Interviewer: The target is a DUF2249 domain-containing protein from Betaproteobacteria, possibly just one domain of it: MTGAGAPGARTWNADDGLHVDVRGLQAPQPLVLILQMVHEVGPHGVLIVHHDRDPLLLYPELVQIGWWAERIPGEPGEVRLRLAAAP

The starting binder is a nanobody, numbered sequentially rather than by an antibody scheme: QVQLVESGGGLVQAGGTLKLSCAASGSTSSIFEMAWYRQAPGKQRELVASIFSNGVIYYADSVKGRFTISKDNAENTLYLRMNSLKPEDTAVYYCKALSFEGGDDYAYWGQGTQVTVSS

Predicted complex (target, then binder):
């Protein structure tokens, strides 16, 4: 049921938030998964996104649902973002 | 490219029911998410409900249990059934679609339909 047959991203919890790695996924799957996870973690959650490029449409979509993204240090070739509800 | 046209708005008494429709035309097979937003006078536009092409649905807390989003893929029409309407549901309701076309993601908006709930 959950994740069965779907091209999924790996997720894991860490002390800085819930991580999702969408690298290697074809558009629009990164945007779909990130938006779904933002809804699922709720207004008090923190999501750490591991992306292989700068997801330009994500930022206005986050604003429209009251969320914000901050670029944080990642691996070489990685765009790593910290997502949380905007103040 | 996608065009969205909302309909079904109107004046209704509190406790009443309305069904909004959003007809999508153009490159509709590229749509991966459709949603309803609303904007009350003097307020920021807010998400009401969304549905992804894989069937996953989300609702704002303020409408859970009262509103139902659905999509007719054969007619390319998004619906919002609104039950137990309250005066605070008064707003212009907008249809939105996210689409993947030509290697990029795009957002499309309808013109909006007014919903007014009287006490």
């Amino acid at each position: 049921m959950t994740g069965a047959g779907a091209p999924g991203a790996r997720t894991w919890n860490a002390d800085d938030g819930l991580h999702v790695d969408v690298r290697g996924l074809q558009a629009p799957q990164p945007l779909v998964l990130i938006l779904q996870m933002v809804h699922e973690v709720g207004p008090h959650g923190v999501l750490i996104v591991h992306h292989d490029r700068d997801p330009l449409l994500l930022y206005p979509e986050l604003v429209q649902i009251g969320w914000w993204a901050e670029r944080i240090p990642g691996e070489p070739g990685e765009v790593r973002l910290r997502l949380a509800a905007a103040p | 490219q996608v065009q969205l046209v909302e309909s079904g708005g109107g004046l209704v008494q509190a406790g009443g029911t309305l069904k909004l429709s959003c007809a999508a035309s153009g490159s509709t097979s590229s749509i991966f998410e459709m949603a309803w937003y609303r904007q009350a006078p003097g307020k920021q536009r807010e998400l009401v409900a969304s549905i992804f092409s894989n069937g996953v649905i989300y609702y704002a807390d303020s409408v859970k249990g009262r509103f139902t989003i659905s999509k007719d893929n054969a007619e390319n029409t998004l619906y919002l059934r609104m039950n137990s309407l309250k005066p605070e549901d008064t707003a212009v309701y907008y249809c939105k679609a996210l689409s993947f076309e030509g290697g990029d993601d795009y957002a499309y908006w309808g013109q909006g339909t007014q919903v007014t709930v009287s006490s």

Where is the site?

Designer: Mostly on helices. The target offers hydrophobic L31, V32, L35, L57 and I65, polar Q36, H39 and Q64, and acidic E40 and E61, plus loop residues A27 and P28. All structures and binding effects here come from computation, not measurement.

Interviewer: Would the nanobody's F100H mutant be a stronger or weaker candidate?

Designer: Neither; it is predicted to be about equivalent. Either ring at this CDR3 position rests against target A27 and P28. The starting design remains the incumbent, our best so far.

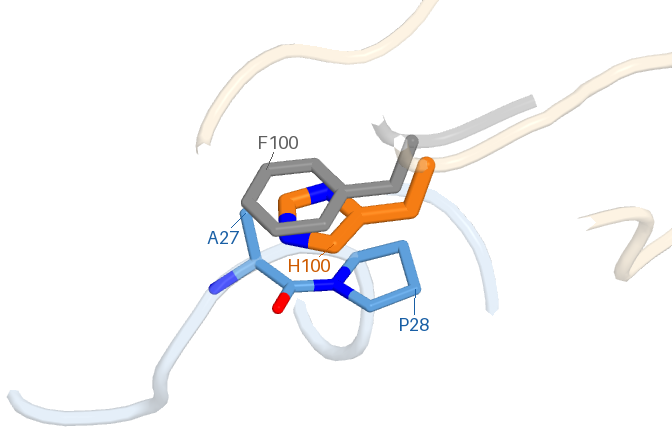
Binder mutation F100H, with the old side chain gray, the new one orange, and target A27 and P28 blue. In every panel, a dashed line is a polar contact in that particular model; the text follows the consensus of the predictions, so the two can differ.

Interviewer: What does Y106M do to complex formation?

Designer: It is predicted to leave it essentially unaffected. Tyrosine and methionine at this CDR3 position both only graze target L57, so little seems to be at stake.

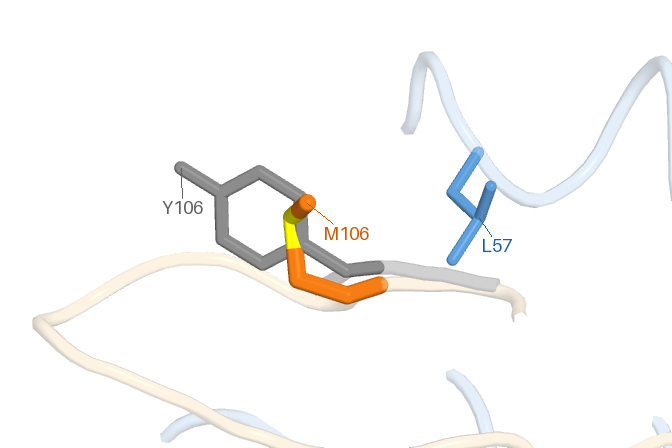
Binder Y106M beside target L57.

Interviewer: Would L98I disrupt binding?

Designer: Yes, severely, by prediction. In CDR3, L98 lies against target E61, whereas the mutant cannot be placed reliably. Isoleucine branches closer to the backbone, which may spoil a close fit.

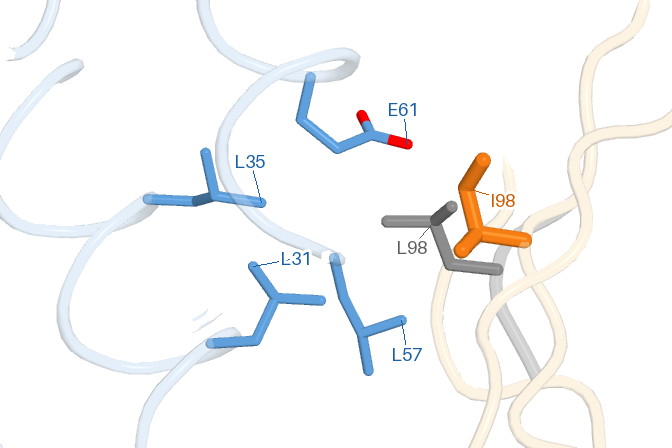
Binder L98I with target L31, L35, L57 and E61.

Interviewer: Is Y58F a stronger or weaker candidate?

Designer: Neither; predicted binding is similar. This CDR2 ring still meets target Q36, H39 and E40, but loses hydrogen bonds to E40 and the Q36 backbone. The ring seems to matter more than its hydroxyl.

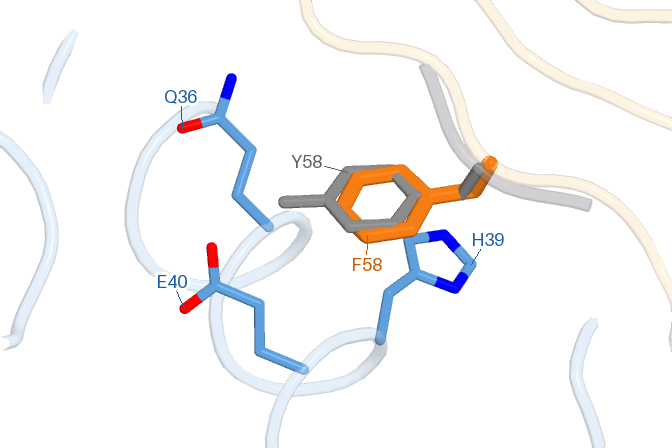
Binder Y58F with target Q36, H39 and E40.

Interviewer: Predict the outcome of N54D together with D105N.

Designer: Complex formation is predicted to be favoured, and this becomes the incumbent. In CDR2, D54 hydrogen-bonds to target Q36, which asparagine only brushed. In CDR3, N105 keeps aspartate's contacts with target L31 and L57. Binder Y58 loses its hydrogen bond to target E40. This pair alone cannot tell us which mutation helps.

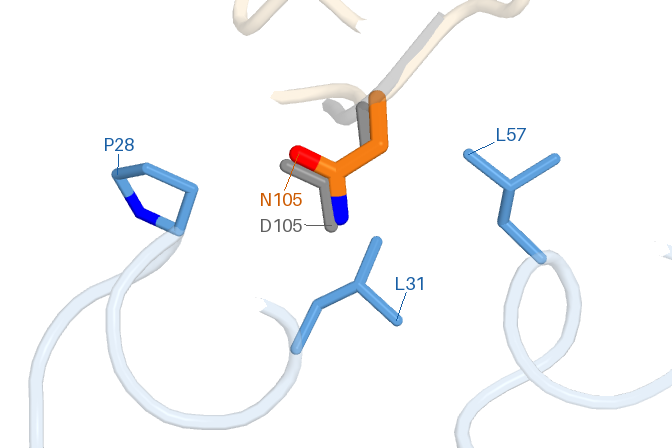
Binder D105N with target P28, L31 and L57.

Interviewer: Would K96Q disrupt binding?

Designer: Yes, predicted binding is badly disrupted. K96 in CDR3 forms a salt bridge with target E61, and the mutant has no dependable binding arrangement. Glutamine is polar but neutral, so the missing charge is a likely cause.

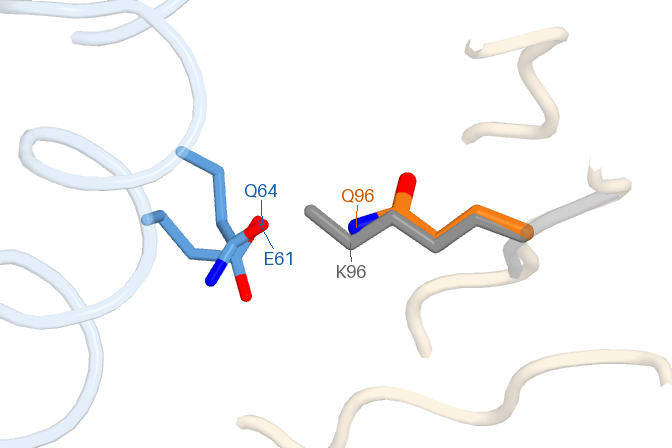
Binder K96Q laid onto the earlier design's pose, with target E61 and Q64.

Interviewer: Would E33S with F52N be stronger or weaker?

Designer: Much weaker, the prediction suggests. E33 in CDR1 only skims target L35 and H39, while F52 in CDR2 covers target V32, L35 and Q36. The mutant's placement is uncertain. Losing the hydrophobic ring is plausibly costly, but the two effects aren't separated.

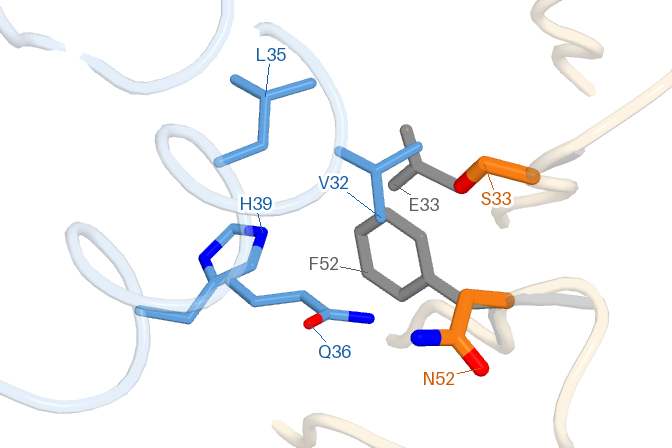
Binder F52N and E33S laid onto the earlier design's pose, with target V32, L35, Q36 and H39.

Interviewer: How does K96A affect complex formation?

Designer: It is predicted to be strongly disfavoured. Alanine has neither the reach nor the charge for lysine's salt bridge to target E61, and no convincing complex emerges.

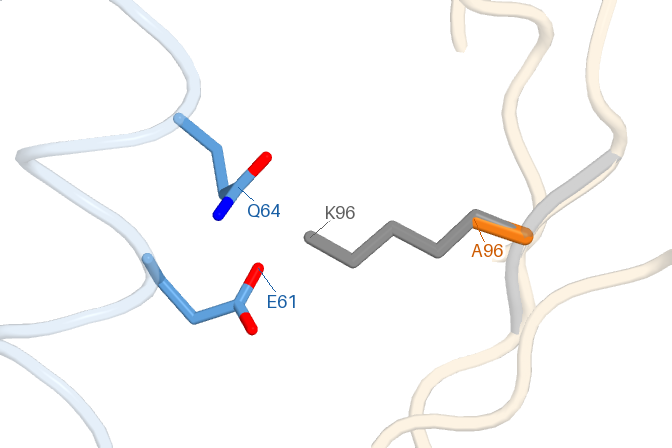
Binder K96A laid onto the earlier design's pose, with target E61 and Q64.

Interviewer: Would F100H disrupt binding in the present incumbent?

Designer: No, it enhances predicted binding and is carried forward. Histidine keeps phenylalanine's contacts with target A27 and P28, while binder Y58 regains its hydrogen bond to target E40. That may contribute, but the local contacts don't explain why this mutation now helps.

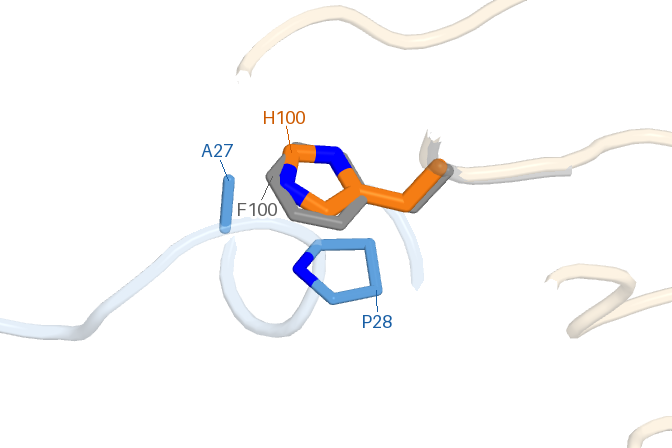
Binder F100H beside target A27 and P28.

Interviewer: Is D54N with H100W stronger or weaker?

Designer: Far weaker, as modelled. N54 still hydrogen-bonds to target Q36, and W100 still meets target A27 and P28. Binder F52 gains contact with target H39, while binder Y58 loses its bond to target E40. Tryptophan's bulk or the lost charge could be responsible.

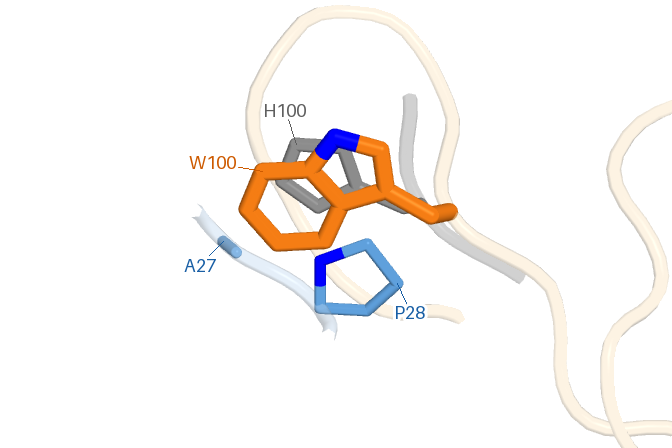
Binder H100W beside target A27 and P28.

Interviewer: Predict the outcome of V56K.

Designer: Complex formation is predicted to be favoured, giving a new incumbent. Valine in CDR2 hardly reaches target Q36, whereas the longer, positive lysine forms a salt bridge with target E40. That apparently outweighs binder Y58 losing its hydrogen bond to the target's Q36 backbone.

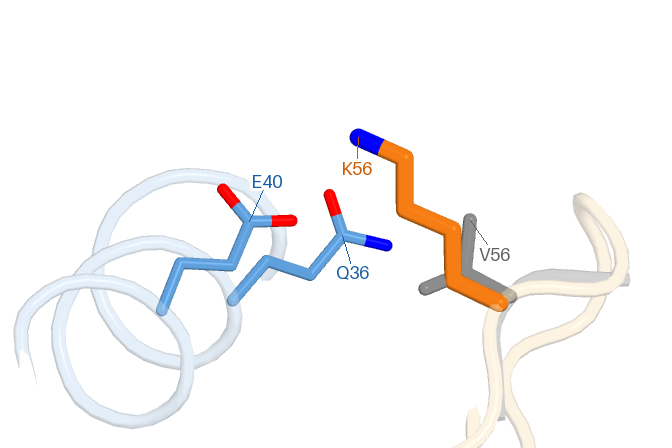
Binder V56K with target Q36 and E40.

Interviewer: Would L98Y disrupt binding?

Designer: Yes, computed binding falls sharply. Tyrosine keeps leucine's contact with target E61 and even adds a hydrogen bond, so the contacts don't explain the loss. Taken with isoleucine, it suggests that this position needs leucine's particular shape.

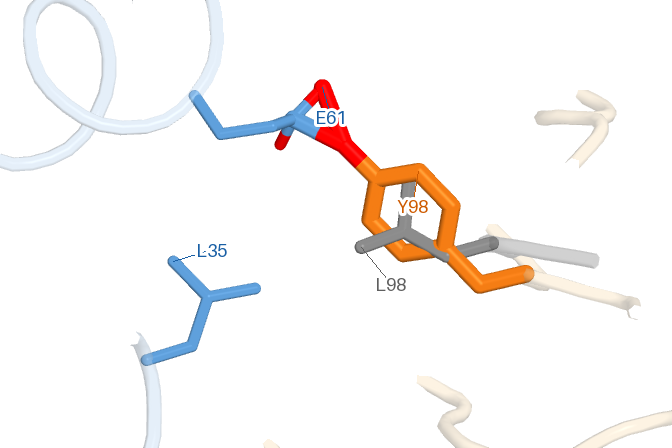
Binder L98Y with target L35 and E61.

Interviewer: Would K96S be stronger or weaker?

Designer: Weaker, by prediction. The salt bridge to target E61 disappears, and serine makes no lasting contact with the target. The drop is smaller than with glutamine or alanine, but all three point to a need for lysine's charge.

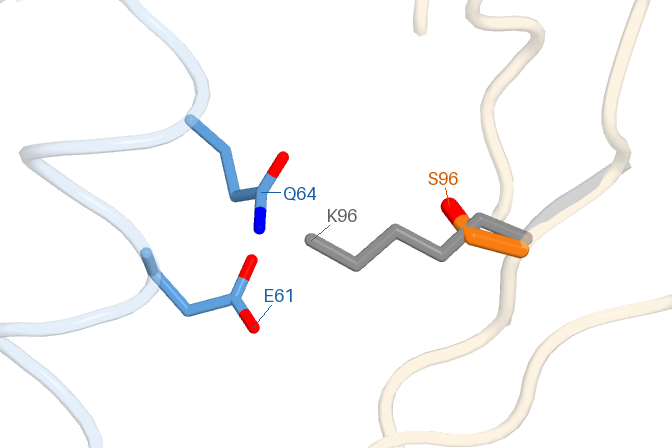
Binder K96S with target E61 and Q64.

Interviewer: What does D54N alone do to complex formation?

Designer: It is predicted to be disfavoured. Both side chains hydrogen-bond to target Q36, so having that bond doesn't account for the difference. This reversal does isolate a benefit from aspartate, perhaps because a charged acceptor makes a better partner for glutamine's amide.

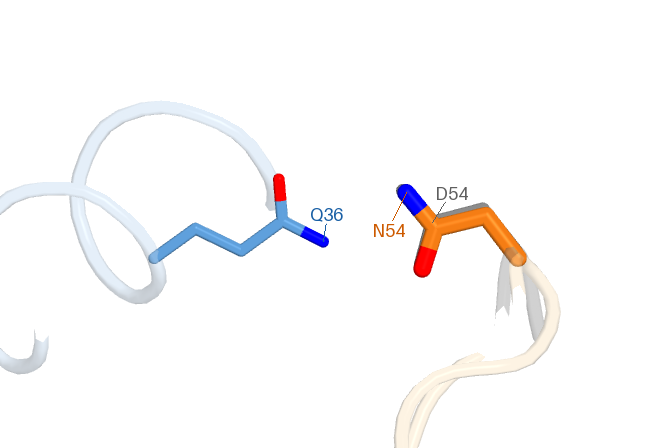
Binder D54N beside target Q36.

Interviewer: Would F52L disrupt binding?

Designer: Yes, a large loss is predicted. Phenylalanine spans target V32, L35 and Q36, but with leucine the nanobody finds no trustworthy position. Hydrophobicity alone seems insufficient; the broad, flat ring probably matters.

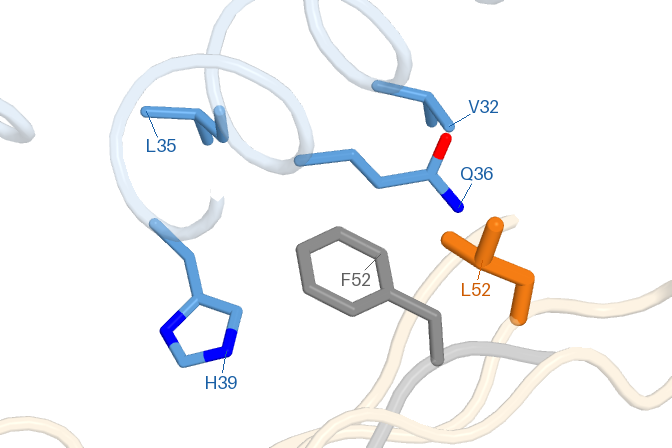
Binder F52L with target V32, L35, Q36 and H39.

Interviewer: Is D54Y a stronger or weaker candidate?

Designer: It is expected to be much weaker. Tyrosine retains a hydrogen bond to target Q36 and also leans against it, so the contacts offer no clear cause. As with asparagine, losing the charge may hurt, and bulk may add to the cost.

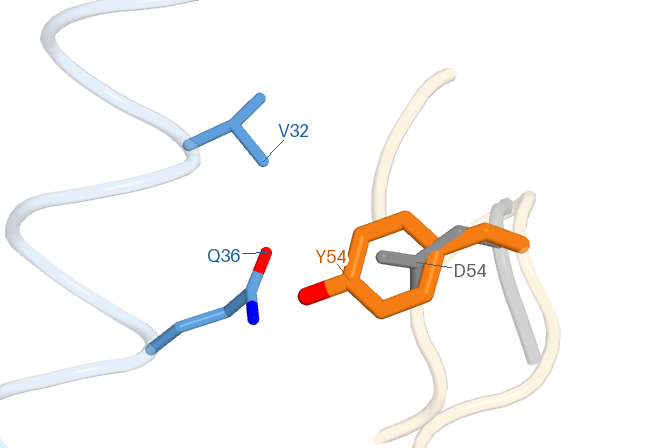
Binder D54Y with target V32 and Q36.

Interviewer: Predict the outcome of H100F.

Designer: It is predicted to leave complex formation about the same, so the incumbent keeps histidine. Both rings sit against target A27 and P28. Histidine's earlier advantage seems to depend on the surrounding sequence.

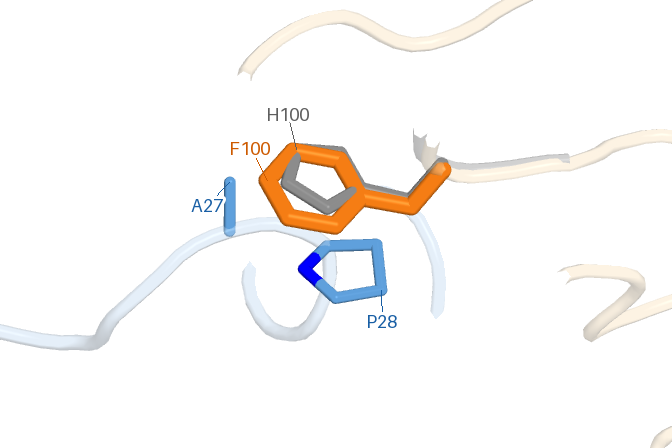
Binder H100F beside target A27 and P28.

Interviewer: Which design is best overall?

Designer: The one carrying N54D, V56K, F100H and D105N. Its interface is confidently modelled, and it is predicted to be a far better binder than the start: QVQLVESGGGLVQAGGTLKLSCAASGSTSSIFEMAWYRQAPGKQRELVASIFSDGKIYYADSVKGRFTISKDNAENTLYLRMNSLKPEDTAVYYCKALSHEGGDNYAYWGQGTQVTVSS

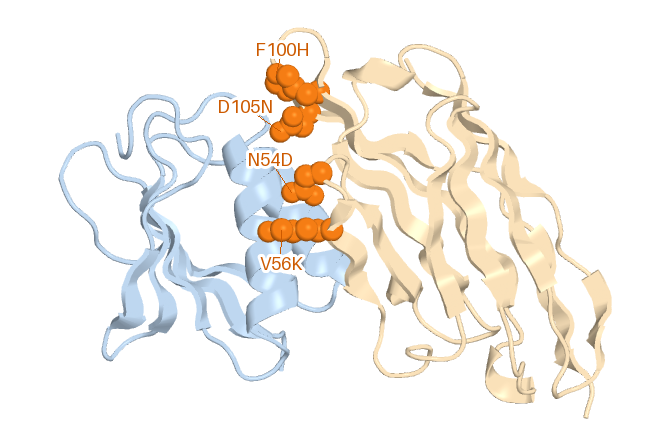
The final complex, with the target pale blue, the binder pale orange, and side chains that differ from the start as orange spheres.

Interviewer: What does this target want from a binder?

Designer: The predictions favour positive partners for its glutamates: binder K96 for target E61, and binder K56 for target E40. They also favour binder F52's aromatic ring over target V32 and L35, binder L98 against target E61, and binder D54 facing target Q36.

The nanobody is more tolerant elsewhere, accepting tyrosine or phenylalanine at 58, histidine or phenylalanine at 100, and tyrosine or methionine at 106. The separate value of its N105 is unknown. Its F32 covers target P28, L31 and V32, its framework Y37 and W109 meet target Q64, and its L47 meets target I65, though none of those four is varied.

In the binder, the predictions argue against neutralising K96 or D54, shrinking F52, or swapping L98 for isoleucine or tyrosine, even when the replacement adds a contact.